User: How does this starting minibinder sit on its target, an SCO family protein from a Myxococcales bacterium?

Target: MIPLLWLACAEQPPTVTAPVTPPVGEEAAAPSMYELEVPLTASDGTATTLDVHRGHPVLVSMFYASCHSACPMLVQKVRAFEETLDDPTRADLRVLLVSLDPARDDPAALQEAAQRYGADPARWVLAVPPEDRVRELAAVMGIQYRPGADGEIHHTSTLVLLDADGHPIARSEGADGSTESLRSALVELGS

Starting binder: QRYRFTEEEARRFWNFLKSFGPYEIFKDDEENFKEFYEYVKKNYPEYKSYSLNERVRLFLKFLQ

Predicted starting complex, target first:
């Protein structure tokens, strides 16, 4: 028979405790777009992720390869913006265009679009997500889209500027809208 | 990458989405945030942690 007193003493030595619950009010890191787990296939057929440009500022938007009006205008807006930057800033800036239309946008379609856009493969990535992830990514980016006639997709033309860790720091609306907010944010990032 | 969906984290997530786009729901920001957080409390237990993907899916359901 073991005395109850000795059982209590035998349990005194602490073991490694359960995982610590974070305190209420502890500062949490701001969400990053790179925390959104979306597998991508790049135009060269390679597997990548939304963080393909981590370590660099990134302009991100959504498009689809058979878009013949709004997407070329958006791309021209990006290229014109790049030309307003000094050489070090332009060389550091990256571009990520993610397809809204995985059913039609295979790597060959994306490669043809990249050539049509004159996209610099050193700084630009065109990629496609799985079909079931398009809505999630569009929701985060604030891109609204809906099907139109004859295989068209009507969508907002939004550019989002991310910092090196994937936090949104500026945006520009419309295929021909001002890019001044993007330039101001890049200048502040460099400070 | 995973956080508890406390009121403080729900506000950070709400502001994160707001920084990206002009969803109609952000026009009445404080009232609609209160409704969103009541939805979070009802549907997502406070003691668990959630990925950004899971929080985005909850937000999309809330919009329905």
């Amino acid at each position: 028979m073991i005395p109850l007193l000795w059982l209590a003493c035998a349990e005194q030595p602490p073991t490694v405790t359960a995982p610590v619950t974070p305190p209420v009010g502890e500062e949490a890191a701001a969400p990053s777009m790179y925390e959104l787990e979306v597998p991508l296939t790049a135009s060269d057929g390679t597997a990548t992720t939304l963080d393909v440009h981590r370590g660099h500022p990134v302009l991100v938007s959504m498009f689809y390869a058979s878009c013949h009006s709004a997407c070329p205008m958006l791309v021209q807006k990006v290229r014109a913006f790049e030309e307003t930057l000094d050489d070090p800033t332009r060389a550091d800036l990256r571009v990520l265009l993610v397809s809204l239309d995985p059913a039609r946008d295979d790597p060959a379609a994306l490669q043809e679009a990249a050539q049509r856009y004159g996209a610099d493969p050193a700084r630009w990535v065109l990629a496609v997500p799985p079909e079931d992830r398009v809505r999630e990514l569009a929701a985060v980016m604030g891109i609204q889209y809906r099907p139109g006639a004859d295989g068209e997709i009507h969508h907002t033309s939004t550019l989002v500027l991310l910092d090196a860790d994937g936090h949104p720091i500026a945006r520009s609306e419309g295929a021909d809208g001002s890019t001044e907010s993007l330039r101001s944010a890049l200048v502040e990032l460099g400070s | 990458q995973r956080y508890r969906f406390t009121e403080e984290e729900a506000r950070r997530f709400w502001n994160f989405l707001k920084s990206f786009g002009p969803y109609e729901i952000f026009k009445d920001d404080e009232e609609n945030f209160k409704e969103f957080y009541e939805y979070v409390k009802k549907n997502y237990p406070e003691y668990k942690s959630y990925s950004l993907n899971e929080r985005v899916r909850l937000f999309l359901k809330f919009l329905q």

Advisor: The binder's first helix lays Phe16 and Phe20 on a greasy target patch around Pro31, Met33, Val140 and Pro168. Its third helix sets Leu52 against target Leu36 and Leu60 against Ala139, while binder Asn53 and Arg57 engage target Glu136. All structures and outcomes here are computed predictions, not measurements.

User: In the opening round, do binder swaps of phenylalanine in place of Tyr3 and histidine in place of Arg57 damage predicted binding?

Advisor: They do; predicted binding suffers, and the binder cannot be placed reliably. Tyr3 only grazes target Glu35, but Arg57 forms a salt bridge with target Glu136, which shorter, mostly neutral histidine probably cannot maintain.

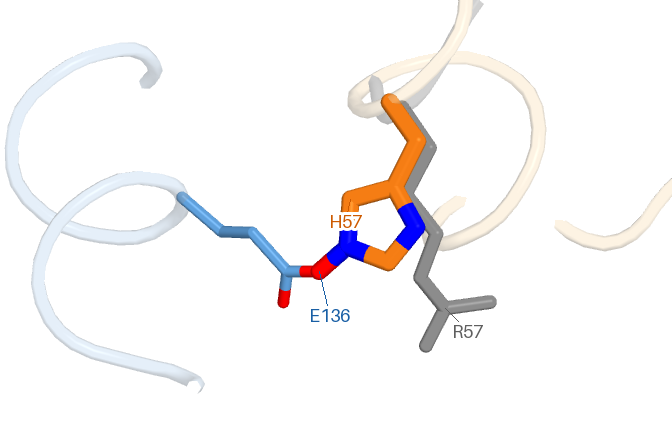
Histidine replacing Arg57 near target Glu136, with old side chains gray, new ones orange and target residues blue. Only one of the repeated predictions is pictured each time, with dashes for its possible hydrogen bonds; some don't hold up in repeat predictions, and the text doesn't count them.

User: Do tyrosine in place of Arg57 and phenylalanine in place of Leu60 represent an improvement?

Advisor: No, a large predicted regression, with no dependable pose. Tyrosine lacks the charge to pair with target Glu136, and phenylalanine may crowd Leu60's spot against target Arg135 and Ala139.

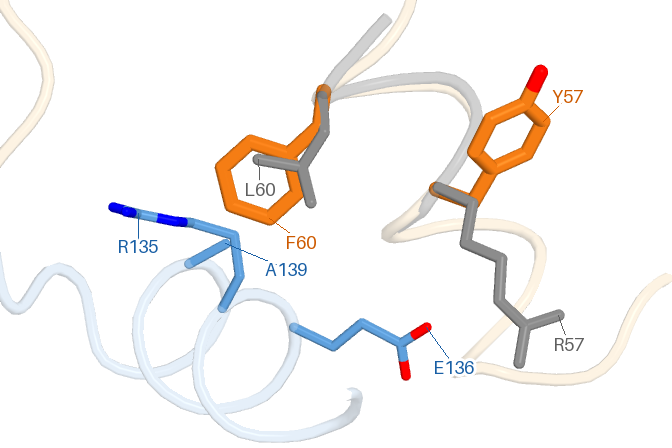
Tyr57 and Phe60 overlaid on the earlier pose, near target Arg135, Glu136 and Ala139.

User: Would leucine in place of Arg4 and alanine in place of Arg12 mature affinity?

Advisor: Yes, predicted affinity rises, making this the incumbent. Arg4 hardly reaches the target, and Leu4 makes no lasting contact. Arg12 rests on target Ala28, whereas Ala12 brushes Ala29, Ala30 and Pro31. A small side chain may suit that loop, though the contacts explain little.

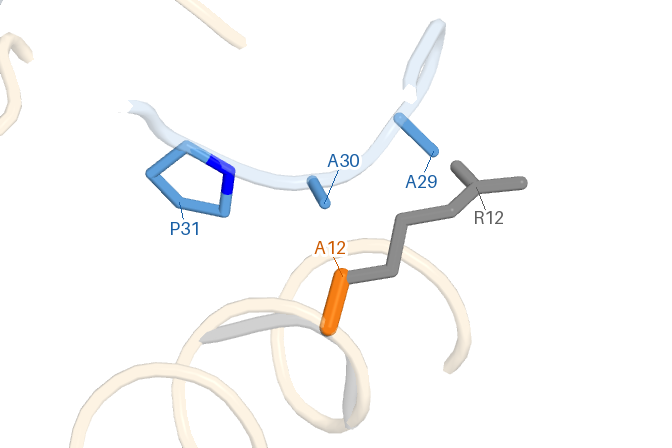
Alanine replacing Arg12 near target Ala29, Ala30 and Pro31, with the old binder overlaid on the new pose.

User: Rank alanine in place of Leu52, plus asparagine in place of Arg57, against the incumbent.

Advisor: The incumbent is predicted to bind far more strongly; the variant's placement is uncertain. Alanine probably leaves a gap where Leu52 meets target Pro31, Glu35 and Leu36, and neutral asparagine cannot supply the salt bridge.

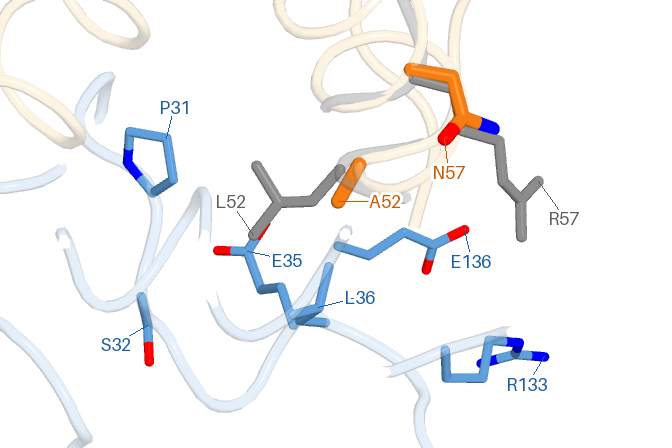
Ala52 and Asn57 overlaid on the earlier pose, near target Pro31, Leu36 and Glu136.

User: True or false: leucine in place of Tyr23, with asparagine in place of Arg57, would boost predicted affinity.

Advisor: False; predicted affinity goes down, and no clear pose emerges. Tyr23 hydrogen-bonds to the backbone of target Ala138 and Ala139, which leucine's side chain cannot do. Arg57's charge also goes, so either loss could matter.

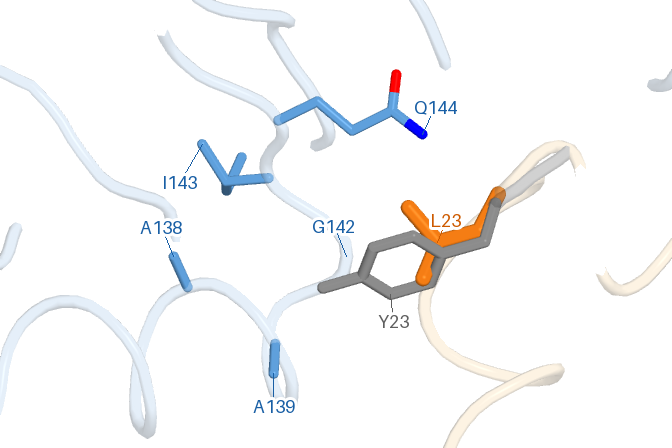
Leucine replacing Tyr23, overlaid on the earlier pose near target Ala138, Ala139 and Gln144.

User: Assess whether alanine in place of Ser19 and methionine in place of Phe20 damage predicted binding.

Advisor: They don't; predicted binding improves, and both are carried forward. Ala19 keeps serine's contact with target Pro168 and adds a backbone hydrogen bond to Arg171. Met20 covers Phe20's patch of target Met33, Val140, Met141, Val160 and Pro168, dropping Leu162, while binder Pro22 gains target Gly142. Flexible methionine and helix-friendly alanine may help the helix settle.

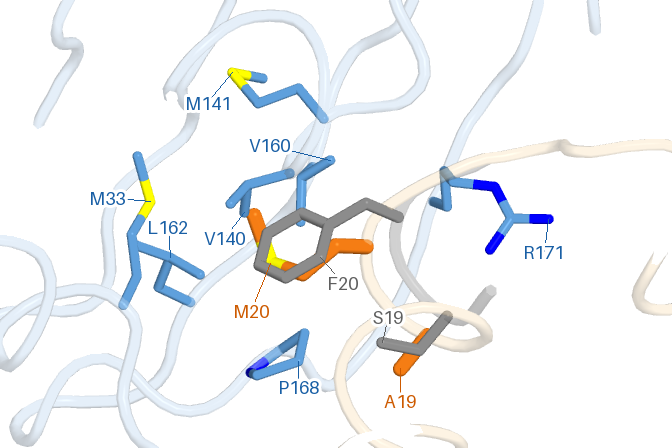
Ala19 and Met20 replacing serine and phenylalanine near target Met33, Val140, Pro168 and Arg171.

User: Do serine in place of Glu9 and alanine in place of Leu17 represent an improvement?

Advisor: No; predicted binding is about the same, so the incumbent stays. Position 9 moves from target Ala28 to Glu27, and Ala17 only skims target Val140, where leucine rested. The pose shifts: binder Tyr3 gains a hydrogen bond to target Glu35, while binder Asn53 loses its bond to Glu136. These trades may cancel.

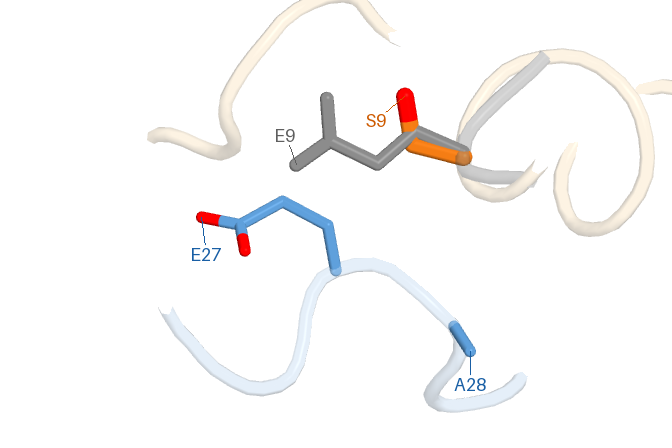
Serine replacing Glu9 near target Glu27 and Ala28.

User: Would leucine in place of Ala12 and isoleucine in place of Leu52 mature affinity?

Advisor: No, predicted affinity erodes sharply, and the pose is unresolved. Leucine may crowd the target loop that Ala12 brushes. Isoleucine branches nearer the backbone than Leu52 and may fit poorly against target Pro31 and Leu36.

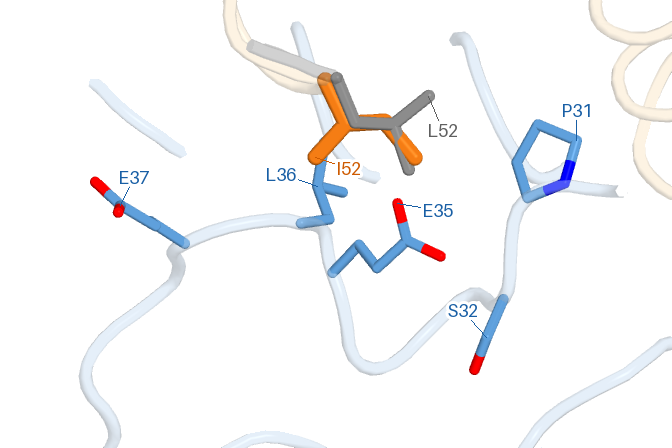
Isoleucine replacing Leu52, overlaid on the earlier pose near target Pro31, Glu35 and Leu36.

User: Rank methionine in place of both Leu52 and Leu60 against the incumbent.

Advisor: The variant appears stronger in the predictions and becomes the incumbent. Met52 keeps leucine's contacts with target Pro31, Glu35 and Leu36, while Met60 adds target Glu136 to Arg135 and Ala139. Binder Tyr3 now hydrogen-bonds to target Glu35, and binder Ala12 settles against Pro31. Unbranched chains may mould better to these surfaces, though the credit cannot be divided.

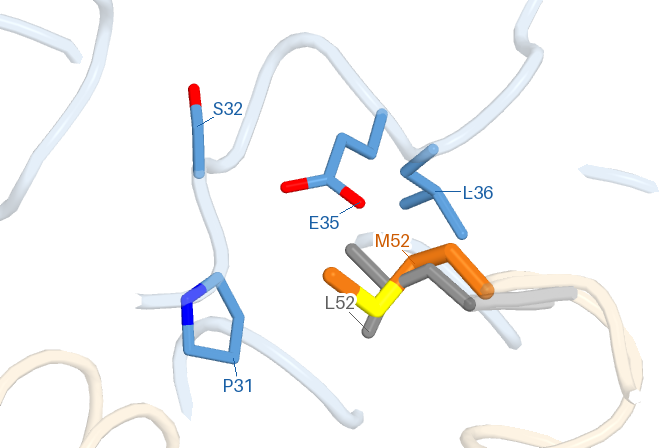
Methionine replacing Leu52 near target Pro31, Glu35 and Leu36.

User: True or false: lysine in place of Glu24, with leucine in place of Met60, would boost predicted affinity.

Advisor: False; predicted affinity falls. Position 24 makes no persistent contact either way. Leu60 keeps target Glu136 and Ala139 but loses Arg135, and binder Asn53 loses its hydrogen bond to Glu136. That hints at methionine fitting better, though the charge reversal could also contribute.

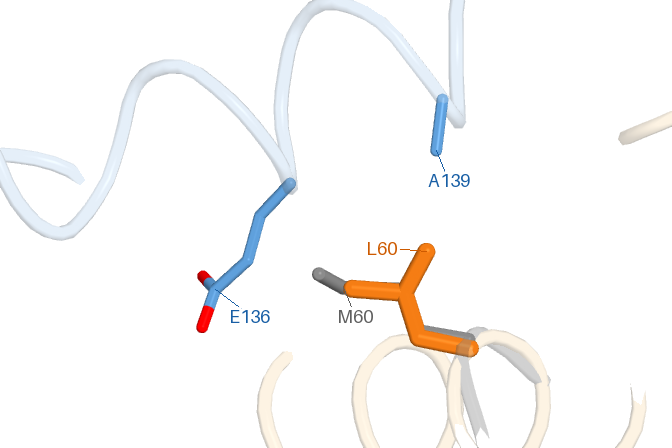
Leucine replacing Met60 near target Glu136 and Ala139, with the old binder overlaid on the new pose.

User: Assess whether lysine in place of Phe16 and isoleucine in place of Met60 damage predicted binding.

Advisor: They do; predicted binding suffers badly, with no trustworthy pose. Phe16 lies among target Pro31, Ser32, Met33, Val140 and Pro168, largely nonpolar surroundings likely to disfavor a charge. Isoleucine may also lack Met60's reach.

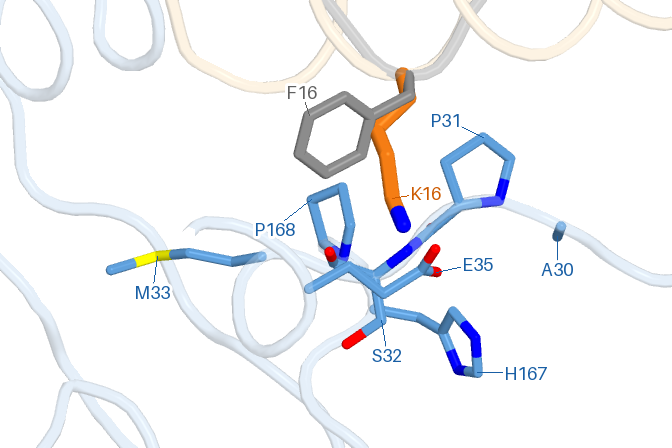
Lysine replacing Phe16, overlaid on the earlier pose near target Pro31, Met33 and Pro168.

User: Do leucine in place of Phe16 and glutamate in place of Arg57 represent an improvement?

Advisor: No, a predicted regression. Leu16 retains most of the ring's contacts, but both it and binder Met20 lose target Val140. Glu57 makes no sustained contact, and probably repels target Glu136, which arginine attracted.

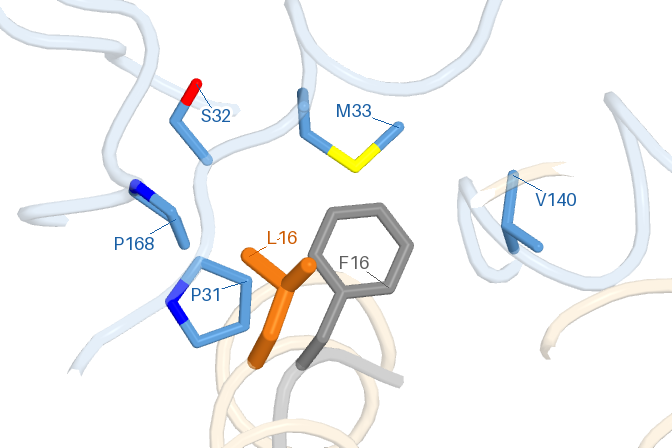
Leucine replacing Phe16 near target Pro31, Met33, Val140 and Pro168.

User: Would tyrosine in place of both Leu17 and Gly21 mature affinity?

Advisor: No, predicted affinity drops steeply, and the binder finds no convincing position. Leu17 grazes target Val140, and Gly21 skims Val140, Met141, Gly142 and Arg171. There may be no room for rings, and glycine's flexibility may matter where the helix ends.

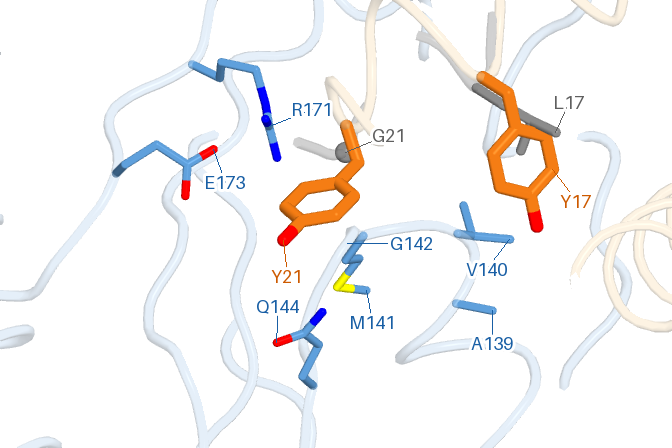
Tyrosines replacing Leu17 and Gly21 near target Val140, Met141, Gly142 and Arg171.

User: Rank tryptophan in place of Arg57, plus phenylalanine in place of Met60, against the incumbent.

Advisor: The incumbent is predicted to bind much more strongly. The pose shifts, with Trp57 meeting target Pro13 instead of Glu136, and Phe60 keeping only target Arg135. Binder Asn53 also loses its bond to Glu136. The bulky pair seems ill suited to this charged stretch.

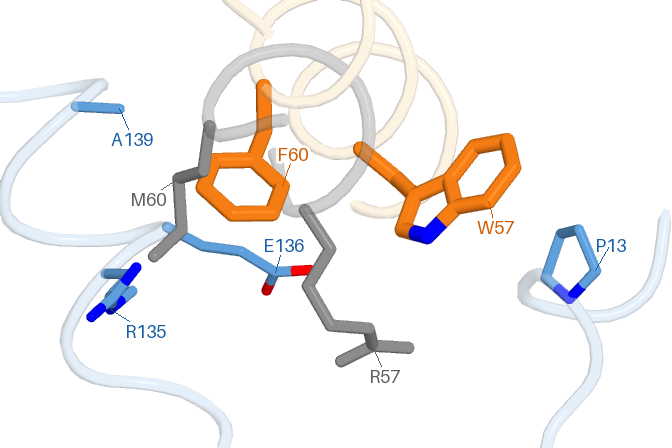
Trp57 and Phe60 replacing arginine and methionine, with target Pro13, Arg135, Glu136 and Ala139.

User: True or false: tryptophan in place of Phe13, with leucine in place of Phe16, would boost predicted affinity.

Advisor: False; predicted affinity plunges, leaving the pose in doubt. Phe13 only brushes target Pro31. Leu16 appeared earlier in a milder loss, so tryptophan's bulk may add strain, but neither swap is isolated.

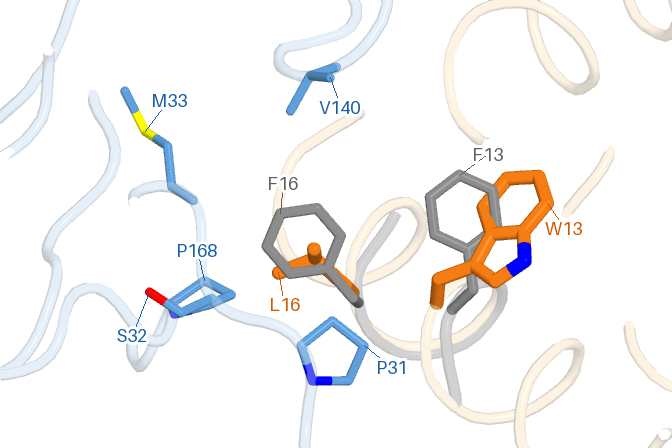
Trp13 and Leu16 overlaid on the earlier pose, near target Pro31, Met33 and Val140.

User: Assess whether methionine in place of Phe16 and glycine in place of Ala19 damage predicted binding.

Advisor: They do; predicted binding suffers greatly. Met16 loses target Met33 and Val140, and Gly19 loses the backbone bond to target Arg171. Binder Tyr3 and Asn53 lose their bonds to target Glu35 and Glu136. Methionine probably covers less than the ring, and glycine may loosen the helix.

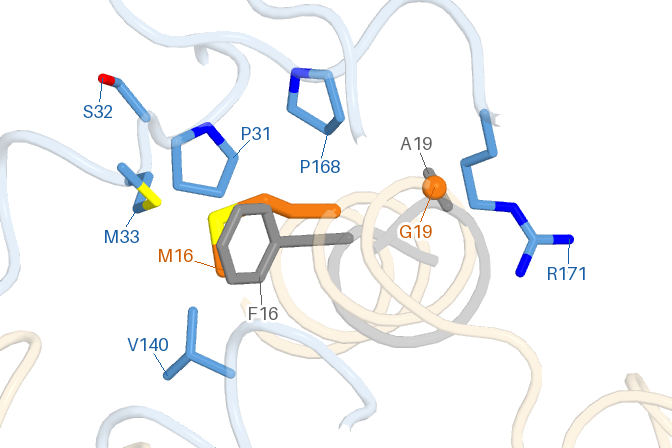
Met16 and Gly19 replacing phenylalanine and alanine near target Met33, Val140, Pro168 and Arg171.

User: Which design comes out best overall?

Advisor: The incumbent from round nine, carrying Leu4, Ala12, Ala19, Met20, Met52 and Met60. It is predicted to bind far better than the start, with a confidently modelled interface.

Final binder: QRYLFTEEEARAFWNFLKAMGPYEIFKDDEENFKEFYEYVKKNYPEYKSYSMNERVRLFMKFLQ

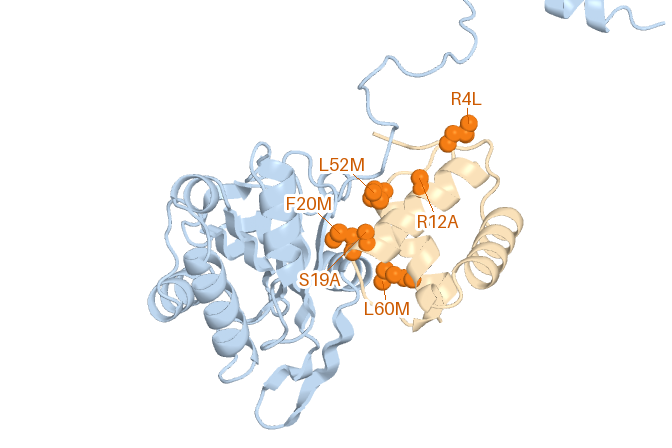
The final complex, with the target pale blue, the binder pale orange and side chains changed from the start as orange spheres.

User: What does this target want from a binder?

Advisor: The predictions favor Phe16 and Met20 on the target's nonpolar patch around Met33, Val140 and Pro168, with small alanines at binder positions 12 and 19. They favor flexible methionines at 52, against target Pro31 and Leu36, and at 60, against Arg135 and Ala139. For polar anchors, keep binder Asn53 and positively charged Arg57 on target Glu136, Tyr23 on the backbone of target Ala139, and Tyr3 on target Glu35.

Since swaps come in pairs, each preference is an inference. Still, the predictions argue against replacing Phe16 or Arg57, putting alanine or isoleucine at 52, putting isoleucine or phenylalanine at 60, or using glycine at 19. They also disfavor added bulk at binder positions 12, 13, 17 and 21.